# Designing a minibinder against 7,8-dihydroneopterin aldolase

A tryptophan on a β-strand was the landmark of this site on 7,8-dihydroneopterin aldolase, a folate-pathway enzyme, here from Bacteria candidate phyla. The site also took in a helix and a proline-containing loop, and the binder facing it had 86 residues in three helices. All structures were computed, and every verdict on binding came from a prediction of the interface rather than a measurement.

Target sequence: MADKLLLEDVRFYGQHGLTKAEQTVGAWFSVDAELALDLGPAALSDDLGAAVDYGAVARRIVEIGTGQRVNLIERLAGLMADALLREFPAQEVRVRVRKLTPPLHGLVGTPAVELVRRRR

Starting binder: KTAMERAFDPILERFIESAKGDNIEELKEVYNVALGNYRETARALKEGSPILSPKEKGELRLMLELYAARMRVAKQFIKEKEAAQQ

In silico complex, binder last:
């Protein structure tokens, strides 16, 4: 499917990491999400009922990122991608999670993972 | 208030709750992680200054405040636990 809903740079502060001290201190995270959706009905009708609520998508990402403590950003990306695929009418979900320390996009190399989940 | 400014107090509260139960050695490690992050954030602010937007600079300053607060809290907890051992 070519149509996508895009969210870029959804930020939250999360207590994730491999060591107890790292988790206690925490870090900022930045998430990009792409939801493969049929946008035709909303684009045609201008009807809010035909659109996926991108605010709800963003809130769900933040809820997952702040509601638990995990060791790996791969786990975080998996939880987000699975939840978005399950809870929104997307054929495919792509999630990229970046750990920001410091929280400057593009000035310092940051570890990131990108994960894709698809419906059959 | 920005989303980051709104998050300041809850982040510090969660840090305090997480660190409160740590022993002295764990708290020293927490302090060192916070100090490292503070130093990297300060470097990014200084070196990025010519190309950073006002919003980006504000975000870095908030991060400096958060890491500094964590360092202060960790140091106070160490002091209290050392005093309790005496």
């Amino acid at each position: 499917m070519a149509d996508k809903l895009l969210l870029e740079d959804v930020r939250f502060y999360g207590q994730h990491g491999l060591t107890k001290a790292e988790q206690t201190v925490g870090a900022w995270f930045s998430v990009d999400a792409e939801l493969a959706l049929d946008l035709g009905p909303a684009a045609l009708s201008d009807d809010l009922g035909a659109a996926v609520d991108y605010g709800a998508v963003a809130r769900r990402i933040v809820e997952i990122g702040t509601g638990q403590r995990v060791n790996l950003i791969e786990r975080l990306a998996g939880l987000m991608a699975d939840a978005l695929l399950r809870e929104f009418p997307a054929q495919e979900v792509r999630v990229r999670v970046r750990k920001l320390t410091p929280p400057l996009h593009g000035l310092v190399g940051t570890p990131a993972v990108e994960l894709v989940r698809r419906r059959r | 208030k920005t989303a980051m400014e709104r998050a300041f107090d809850p982040i510090l509260e969660r840090f305090i709750e997480s660190a409160k139960g740590d022993n002295i050695e764990e708290l020293k490690e927490v302090y060192n992680v916070a100090l490292g992050n503070y130093r990297e954030t300060a470097r990014a602010l200084k070196e990025g200054s010519p190309i950073l937007s006002p919003k980006e600079k504000g975000e870095l300053r908030l991060m400096l405040e958060l890491y500094a607060a964590r360092m202060r809290v960790a140091k106070q907890f160490i002091k209290e636990k050392e005093a309790a051992q005496q």

A script chose the substitutions, and each candidate was compared with the baseline, the best design up to that point.

## 1. Positions 14, 15, 26 and 60

The first candidate changed arginine 14 to histidine, phenylalanine 15 to histidine, glutamate 26 to tyrosine and leucine 60 to isoleucine, and was predicted to reduce affinity. In the baseline, Phe15 in helix 1 lay against target Thr24 and Val25, Glu26 in helix 2 formed a salt bridge with target Lys20, and Leu60 in helix 3 met target Pro103. Arg14 made only glancing contact. The candidate could not be placed reliably, and no single substitution could be blamed.

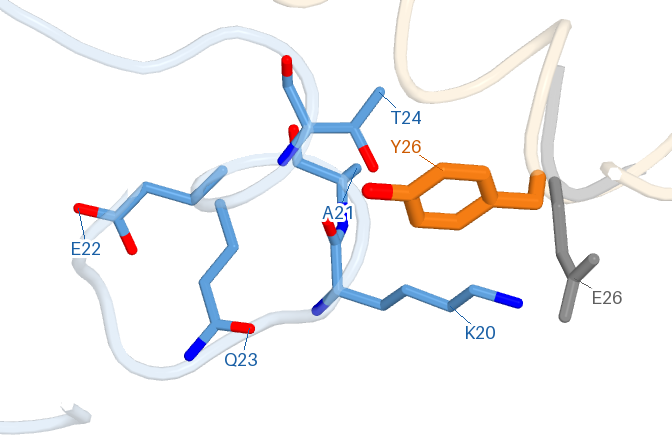
Glutamate 26 to tyrosine, overlaid on the baseline pose, with the old side chain gray, the new one orange and target Lys20 through Thr24 blue. Here and below, any dashes link polar atoms that lie close in one sampled model; the text counts only contacts that most of the models share.

## 2. Position 59

With glutamate 59 changed to asparagine, the binder was expected to bind less tightly. Glu59 in helix 3 had paired with target Arg11, a salt bridge that a neutral amide cannot make. No dependable complex emerged to show whether that loss was the cause.

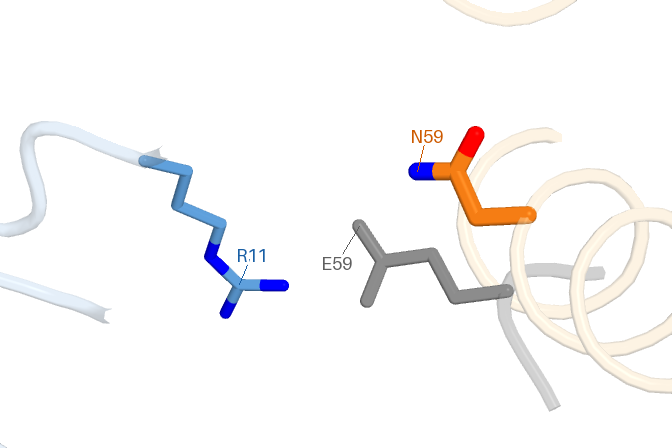
Glutamate 59 to asparagine, beside target Arg11.

## 3. Position 19

Set against the baseline, the alanine 19 to glycine candidate was a weaker predicted binder. Ala19 had only grazed target Thr24, and the new binding mode was uncertain, so contacts explained little. Flexible glycine may have destabilized helix 1.

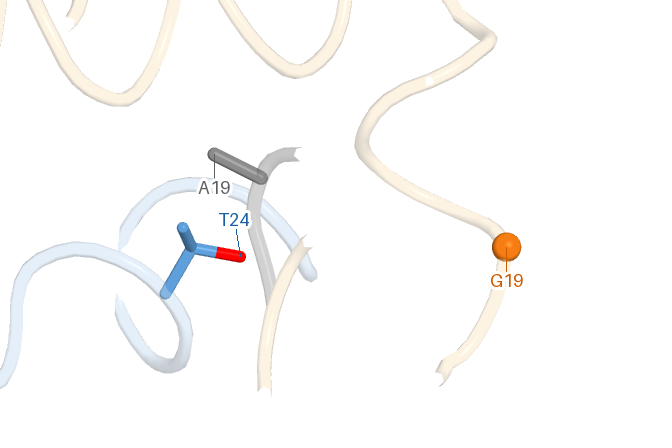
Alanine 19 to glycine, overlaid on the baseline pose near target Thr24.

## 4. Position 29

Changing glutamate 29 to tyrosine weakened predicted binding. Glu29 sat in helix 2 at the rim of the interface, just reaching target Ala21. That slight contact did not explain why the aromatic replacement left the binder without a clear placement.

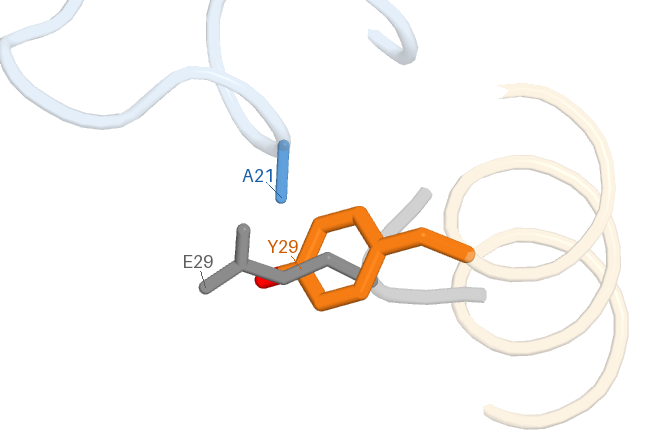
Glutamate 29 to tyrosine, beside target Ala21.

## 5. Position 29

Had glutamate 29 to methionine been adopted, the modelled hold on the target would have been weaker. Again no reliable complex was found. A flexible side chain near target Ala21 had fared like a rigid ring, suggesting that lost charge or polarity mattered more than shape.

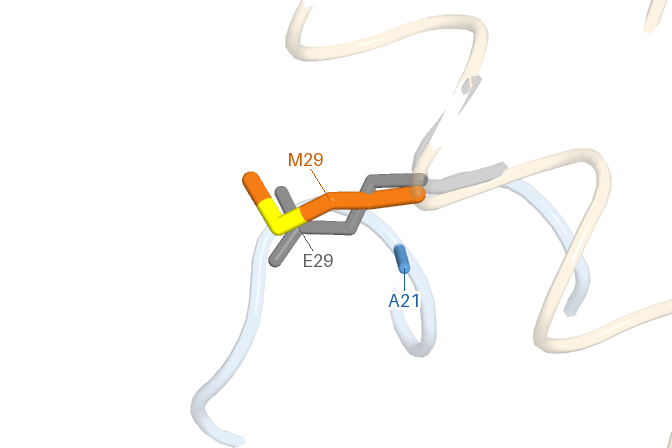
Glutamate 29 to methionine, beside target Ala21.

## 6. Position 18

The serine 18 to phenylalanine candidate was predicted to bind less avidly than the baseline. Ser18 in helix 1 had hydrogen-bonded to target Gln15 and Arg69. Phenylalanine could supply neither bond and may have crowded this polar spot, although its position remained unresolved.

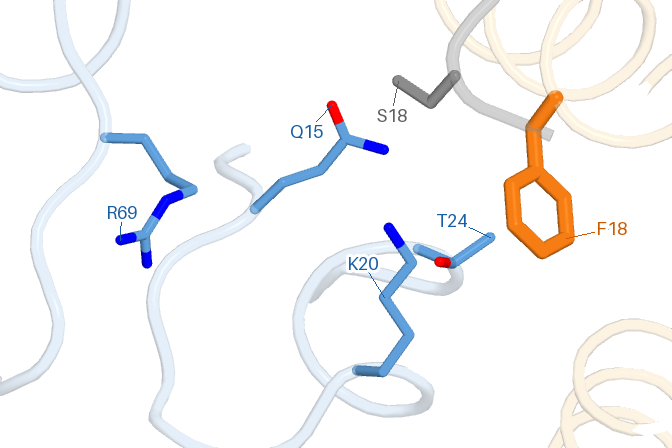
Serine 18 to phenylalanine, among target Gln15, Lys20, Thr24 and Arg69.

## 7. Positions 14, 15, 40 and 60

This candidate combined arginine 14 to lysine, phenylalanine 15 to serine, glutamate 40 to arginine and leucine 60 to valine; the prediction classed it as affinity-reducing. The smaller residues at 15 and 60 plausibly covered less of target Thr24, Val25 and Pro103, while the charge reversal in helix 2 fell beside target Pro102. Their effects could not be separated, and the model settled on no convincing arrangement.

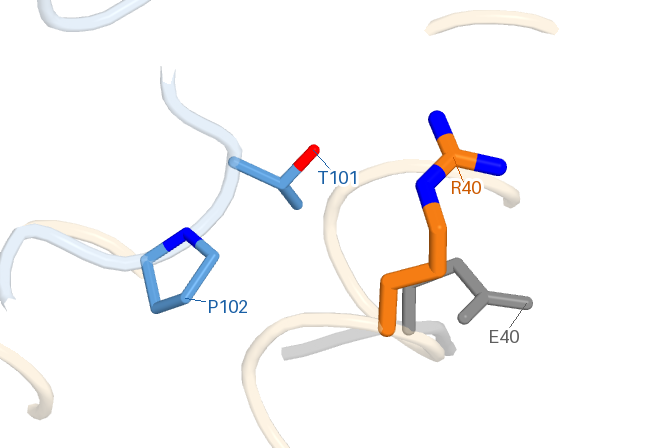
Glutamate 40 to arginine, near target Thr101 and Pro102.

## 8. Positions 11, 40, 52 and 67

With isoleucine 11 to valine, glutamate 40 to proline, leucine 52 to alanine and tyrosine 67 to histidine, looser binding was expected. Binder Ile11 had rested on target Tyr13 and Trp28, Leu52 on target Leu107, and Tyr67 on target Val25. No trustworthy complex resulted. Reduced nonpolar surface or a proline within helix 2 could each have contributed.

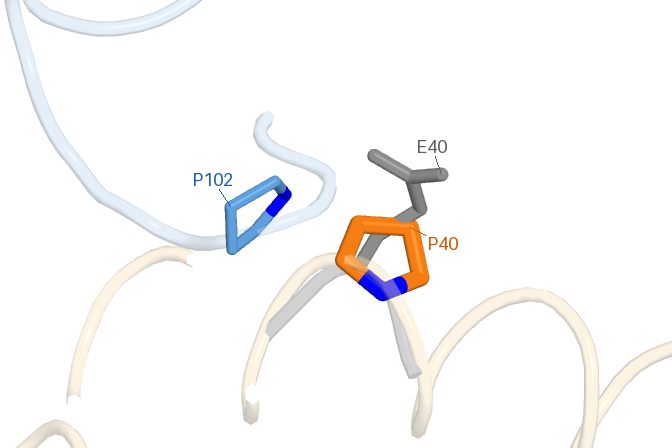
Glutamate 40 to proline, overlaid on the baseline pose near target Pro102.

## 9. Position 22

Compared with the baseline, the aspartate 22 to histidine candidate was a far stronger predicted binder. Asp22, in the loop after helix 1, had formed a salt bridge with target Lys20. Histidine instead lay against Lys20 and Thr24 and hydrogen-bonded to the threonine. Nearby, binder Arg14 settled against target Gln15, which lost its bond to binder Ser18.

Since binder Glu26 already paired with the lysine, a second acid may have offered little. This candidate became the baseline.

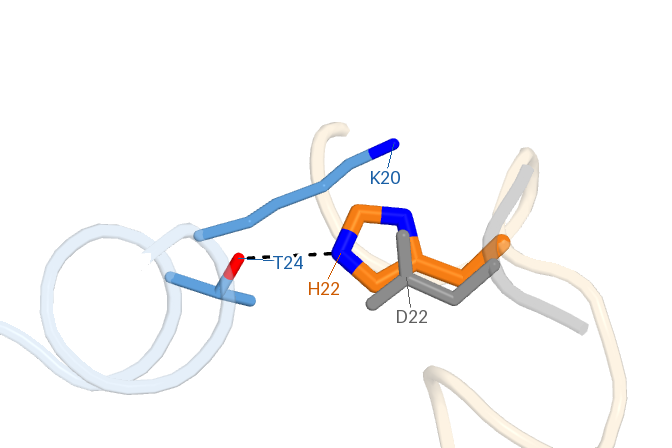
Aspartate 22 to histidine, with target Lys20 and Thr24.

## 10. Position 30

Changing valine 30 to leucine greatly weakened computed binding. Val30 in helix 2 had fitted against Ala21 and Thr24 of the target helix. Leucine was also nonpolar, yet gave no credible docking, suggesting too little room for a longer, differently branched side chain.

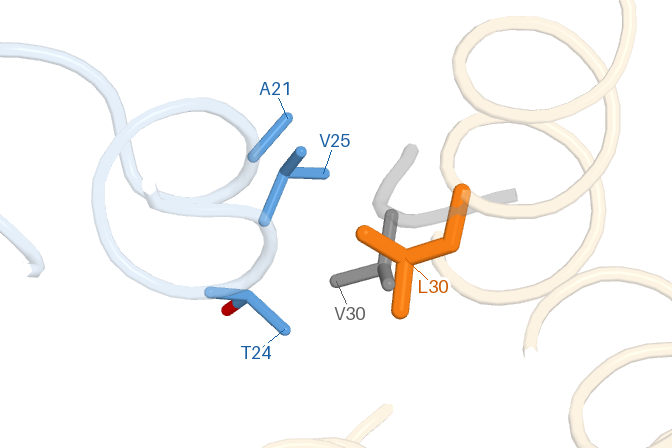
Valine 30 to leucine, facing target Ala21, Thr24 and Val25.

## 11. Positions 3, 26, 33 and 44

Adopting alanine 3 to proline, glutamate 26 to arginine, valine 33 to serine and alanine 44 to aspartate would have left a far weaker predicted grip. Arginine put a positive charge where Glu26 had paired with target Lys20. Polar groups also replaced Val33, which had covered target Ala21 and Val25, and Ala44, which had met target Leu104. Ala3 had scarcely reached the target. Any of these changes could have mattered, and the new geometry was undetermined.

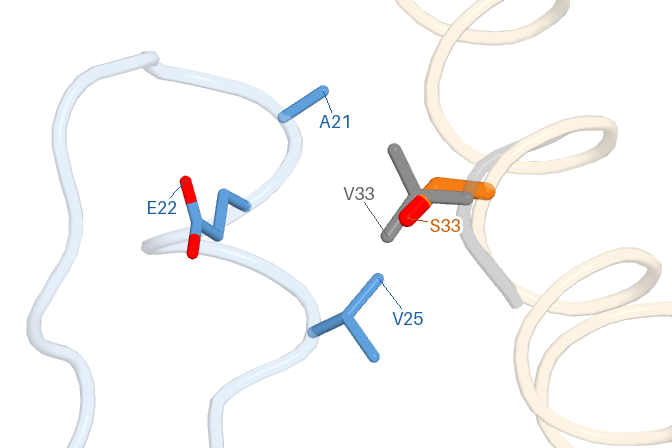
Valine 33 to serine, overlaid on the baseline pose near target Ala21, Glu22 and Val25.

## 12. Positions 3 and 14

The candidate carrying alanine 3 to glutamine and arginine 14 to glutamine was expected to bind more avidly than the baseline. Where Ala3 had merely brushed target Trp28, Gln3 lay against it and hydrogen-bonded to the backbone of target Arg11. Gln14 kept the contact with target Gln15 and added a hydrogen bond.

Either helix 1 amide could have supplied the gain, which came despite the loss of the salt bridge from binder Glu59 to target Arg11. Both substitutions were carried forward.

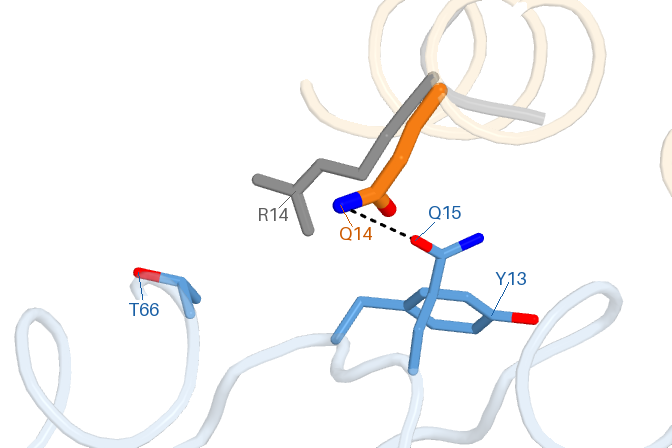
Arginine 14 to glutamine, with target Tyr13, Gln15 and Thr66.

## 13. Position 29

Glutamate 29 to leucine was computed to be affinity-reducing. Both side chains only skimmed target Ala21, and binder Glu59 even regained its bridge to target Arg11, so the contacts did not explain the decline. As with tyrosine and methionine, removing an acid from the rim may have been the cost.

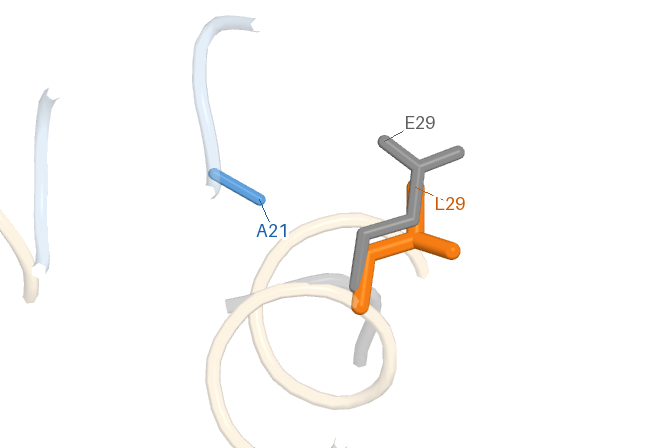
Glutamate 29 to leucine, beside target Ala21.

## 14. Position 41

With threonine 41 changed to tyrosine, the binder was expected to bind more tightly. Thr41 in helix 2 had hardly reached target Pro102, whereas tyrosine rested against it. Aromatic rings pair well with proline, which probably accounted for the gain. Binder Met63 also came into contact with target Trp28, and Tyr41 joined the baseline.

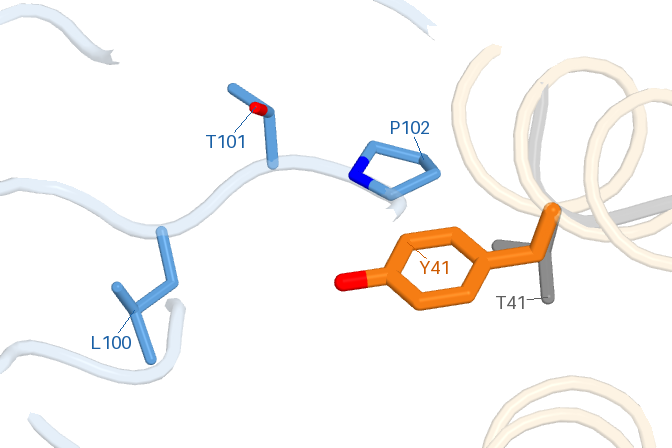
Threonine 41 to tyrosine, beside target Leu100, Thr101 and Pro102.

## 15. Positions 33 and 47

Against the baseline, the candidate with valine 33 to alanine and glutamate 47 to aspartate was modelled as a weaker binder. Both substitutions shortened helix 2 side chains. Ala33 kept only a trace of valine's packing on target Ala21 and Val25, while Asp47 lost an already faint contact with target Leu104. The valine seemed the likelier cause, but was not tested alone.

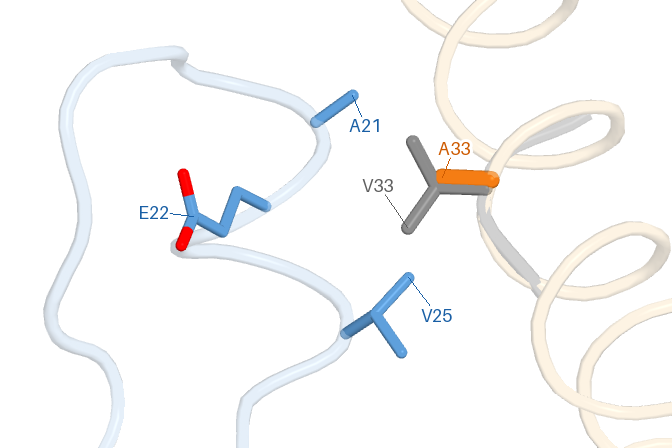
Valine 33 to alanine, facing target Ala21, Glu22 and Val25.

## 16. Positions 18, 22, 29 and 70

On adopting serine 18 to aspartate, histidine 22 to serine, glutamate 29 to aspartate and arginine 70 to methionine, the binder was predicted to hold the target more tightly. Asp18 turned serine's hydrogen bond with target Arg69 into a salt bridge and bonded to target Gln15, which binder Gln14 released. In helix 3, Met70 exchanged arginine's hydrogen bonds to target Tyr13 and the Val25 backbone for packing against Val25. Binder Leu66 gained packing on target Tyr13, as did binder Gln3 on target Arg11.

Ser22 gave up histidine's contacts with target Lys20 and Thr24, while Asp29 kept an acid near target Ala21. The new charge pair and nonpolar contacts may have outweighed the losses. All four substitutions entered the baseline, with individual credit unresolved.

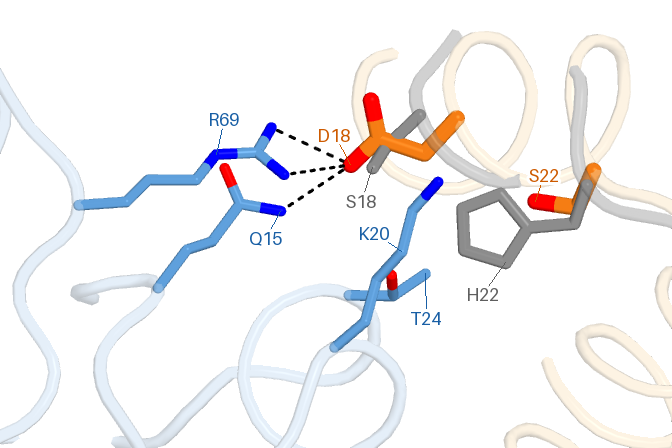
Serine 18 to aspartate and histidine 22 to serine, among target Gln15, Lys20, Thr24 and Arg69.

## 17. Positions 18, 30, 43 and 66

Together, aspartate 18 to glutamine, valine 30 to threonine, arginine 43 to serine and leucine 66 to tryptophan sharply weakened predicted binding. Gln18 hydrogen-bonded to target Gln15 and Arg69 but lacked the salt bridge. Thr30 loosened against the target helix, Ser43 lost a marginal contact with target Gly106, and Trp66 lay on target Trp28 instead of Tyr13.

Binder Ile51 and Leu52 also lost their packing on target Leu104 and Pro103. New contacts from binder Gln14, Glu40 and Ala44 apparently did not compensate.

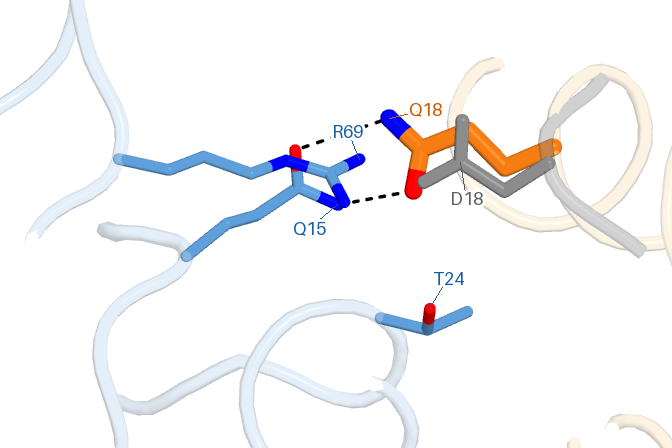
Aspartate 18 to glutamine, with target Gln15, Thr24 and Arg69.

## 18. Positions 15 and 30

The candidate with phenylalanine 15 to threonine and valine 30 to threonine was expected to bind less avidly than the baseline. Thr15 only grazed target Thr24 and no longer covered Val25, while Thr30 kept target Thr24 but lost Ala21. Binder Asp18 lost its bond to target Gln15, and binder Ile51 and Leu52 again left the target loop. Despite new contacts from binder Gln14, Asp18 and Gly21, thinner nonpolar cover on the target helix probably dominated.

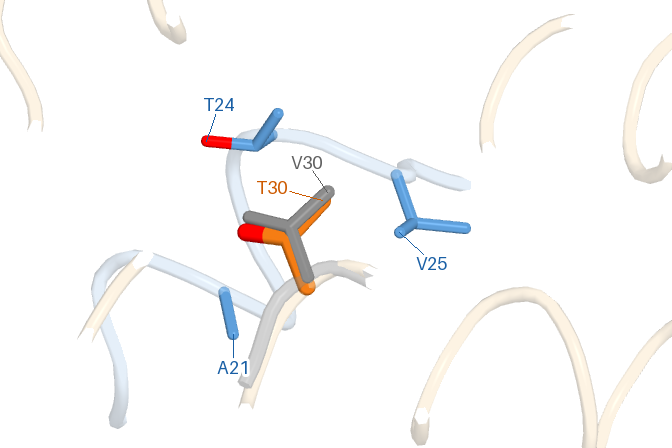
Valine 30 to threonine, facing target Ala21, Thr24 and Val25.

## 19. Position 4

The prediction classed methionine 4 to proline as affinity-reducing. Met4 had lain against target Trp28, whereas proline made no lasting contact. Neighbouring Gln3 also lost its hold on target Arg11 and Trp28, suggesting that proline had disturbed the start of helix 1.

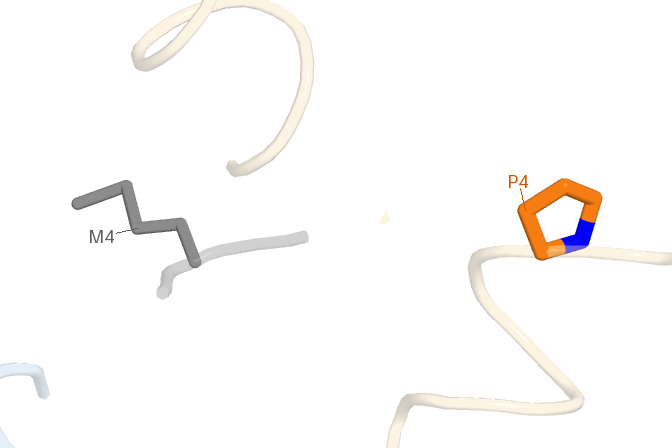
Methionine 4 to proline, with the baseline binder overlaid on the new pose.

## The resulting design

Candidate 16 was the best overall, with far better predicted binding than the start and a confidently modelled interface. It carried Gln3, Gln14, Asp18, Ser22, Asp29, Tyr41 and Met70.

Final sequence: KTQMERAFDPILEQFIEDAKGSNIEELKDVYNVALGNYREYARALKEGSPILSPKEKGELRLMLELYAAMMRVAKQFIKEKEAAQQ

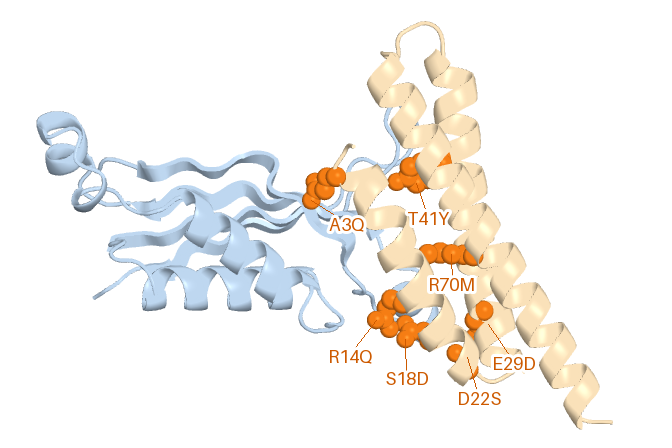
The final complex, with the target pale blue, the binder pale orange and side chains that differ from the start as orange spheres.

## What the target wanted

The predictions favored nonpolar cover on three patches. Binder Phe15, Val30, Val33, Tyr67 and Met70 enclosed the target helix around Ala21, Thr24 and Val25. Binder Met4, Ala7, Ile11, Met63 and Leu66 covered target Trp28 and Tyr13. Along the target loop from Pro102 to Leu104 lay binder Ala44, Ile51, Leu52, Leu60 and Tyr41, whose aromatic ring helped as a lone substitution.

Around those patches, the favored design placed acids at binder positions 18 and 26, opposite target Arg69 and Lys20, and a glutamine at 3 within reach of the target backbone. It kept an acid at 29 despite little contact. At 22, histidine was strongly preferred to aspartate, though serine was tolerated alongside other changes.

The predictions disfavored leucine at 30, phenylalanine at 18, asparagine at 59, hydrophobic residues at 29, and proline at 4 or glycine at 19 in helix 1. Smaller or more polar residues at 15, 30 and 33 also fared poorly, although that evidence came only from combined substitutions.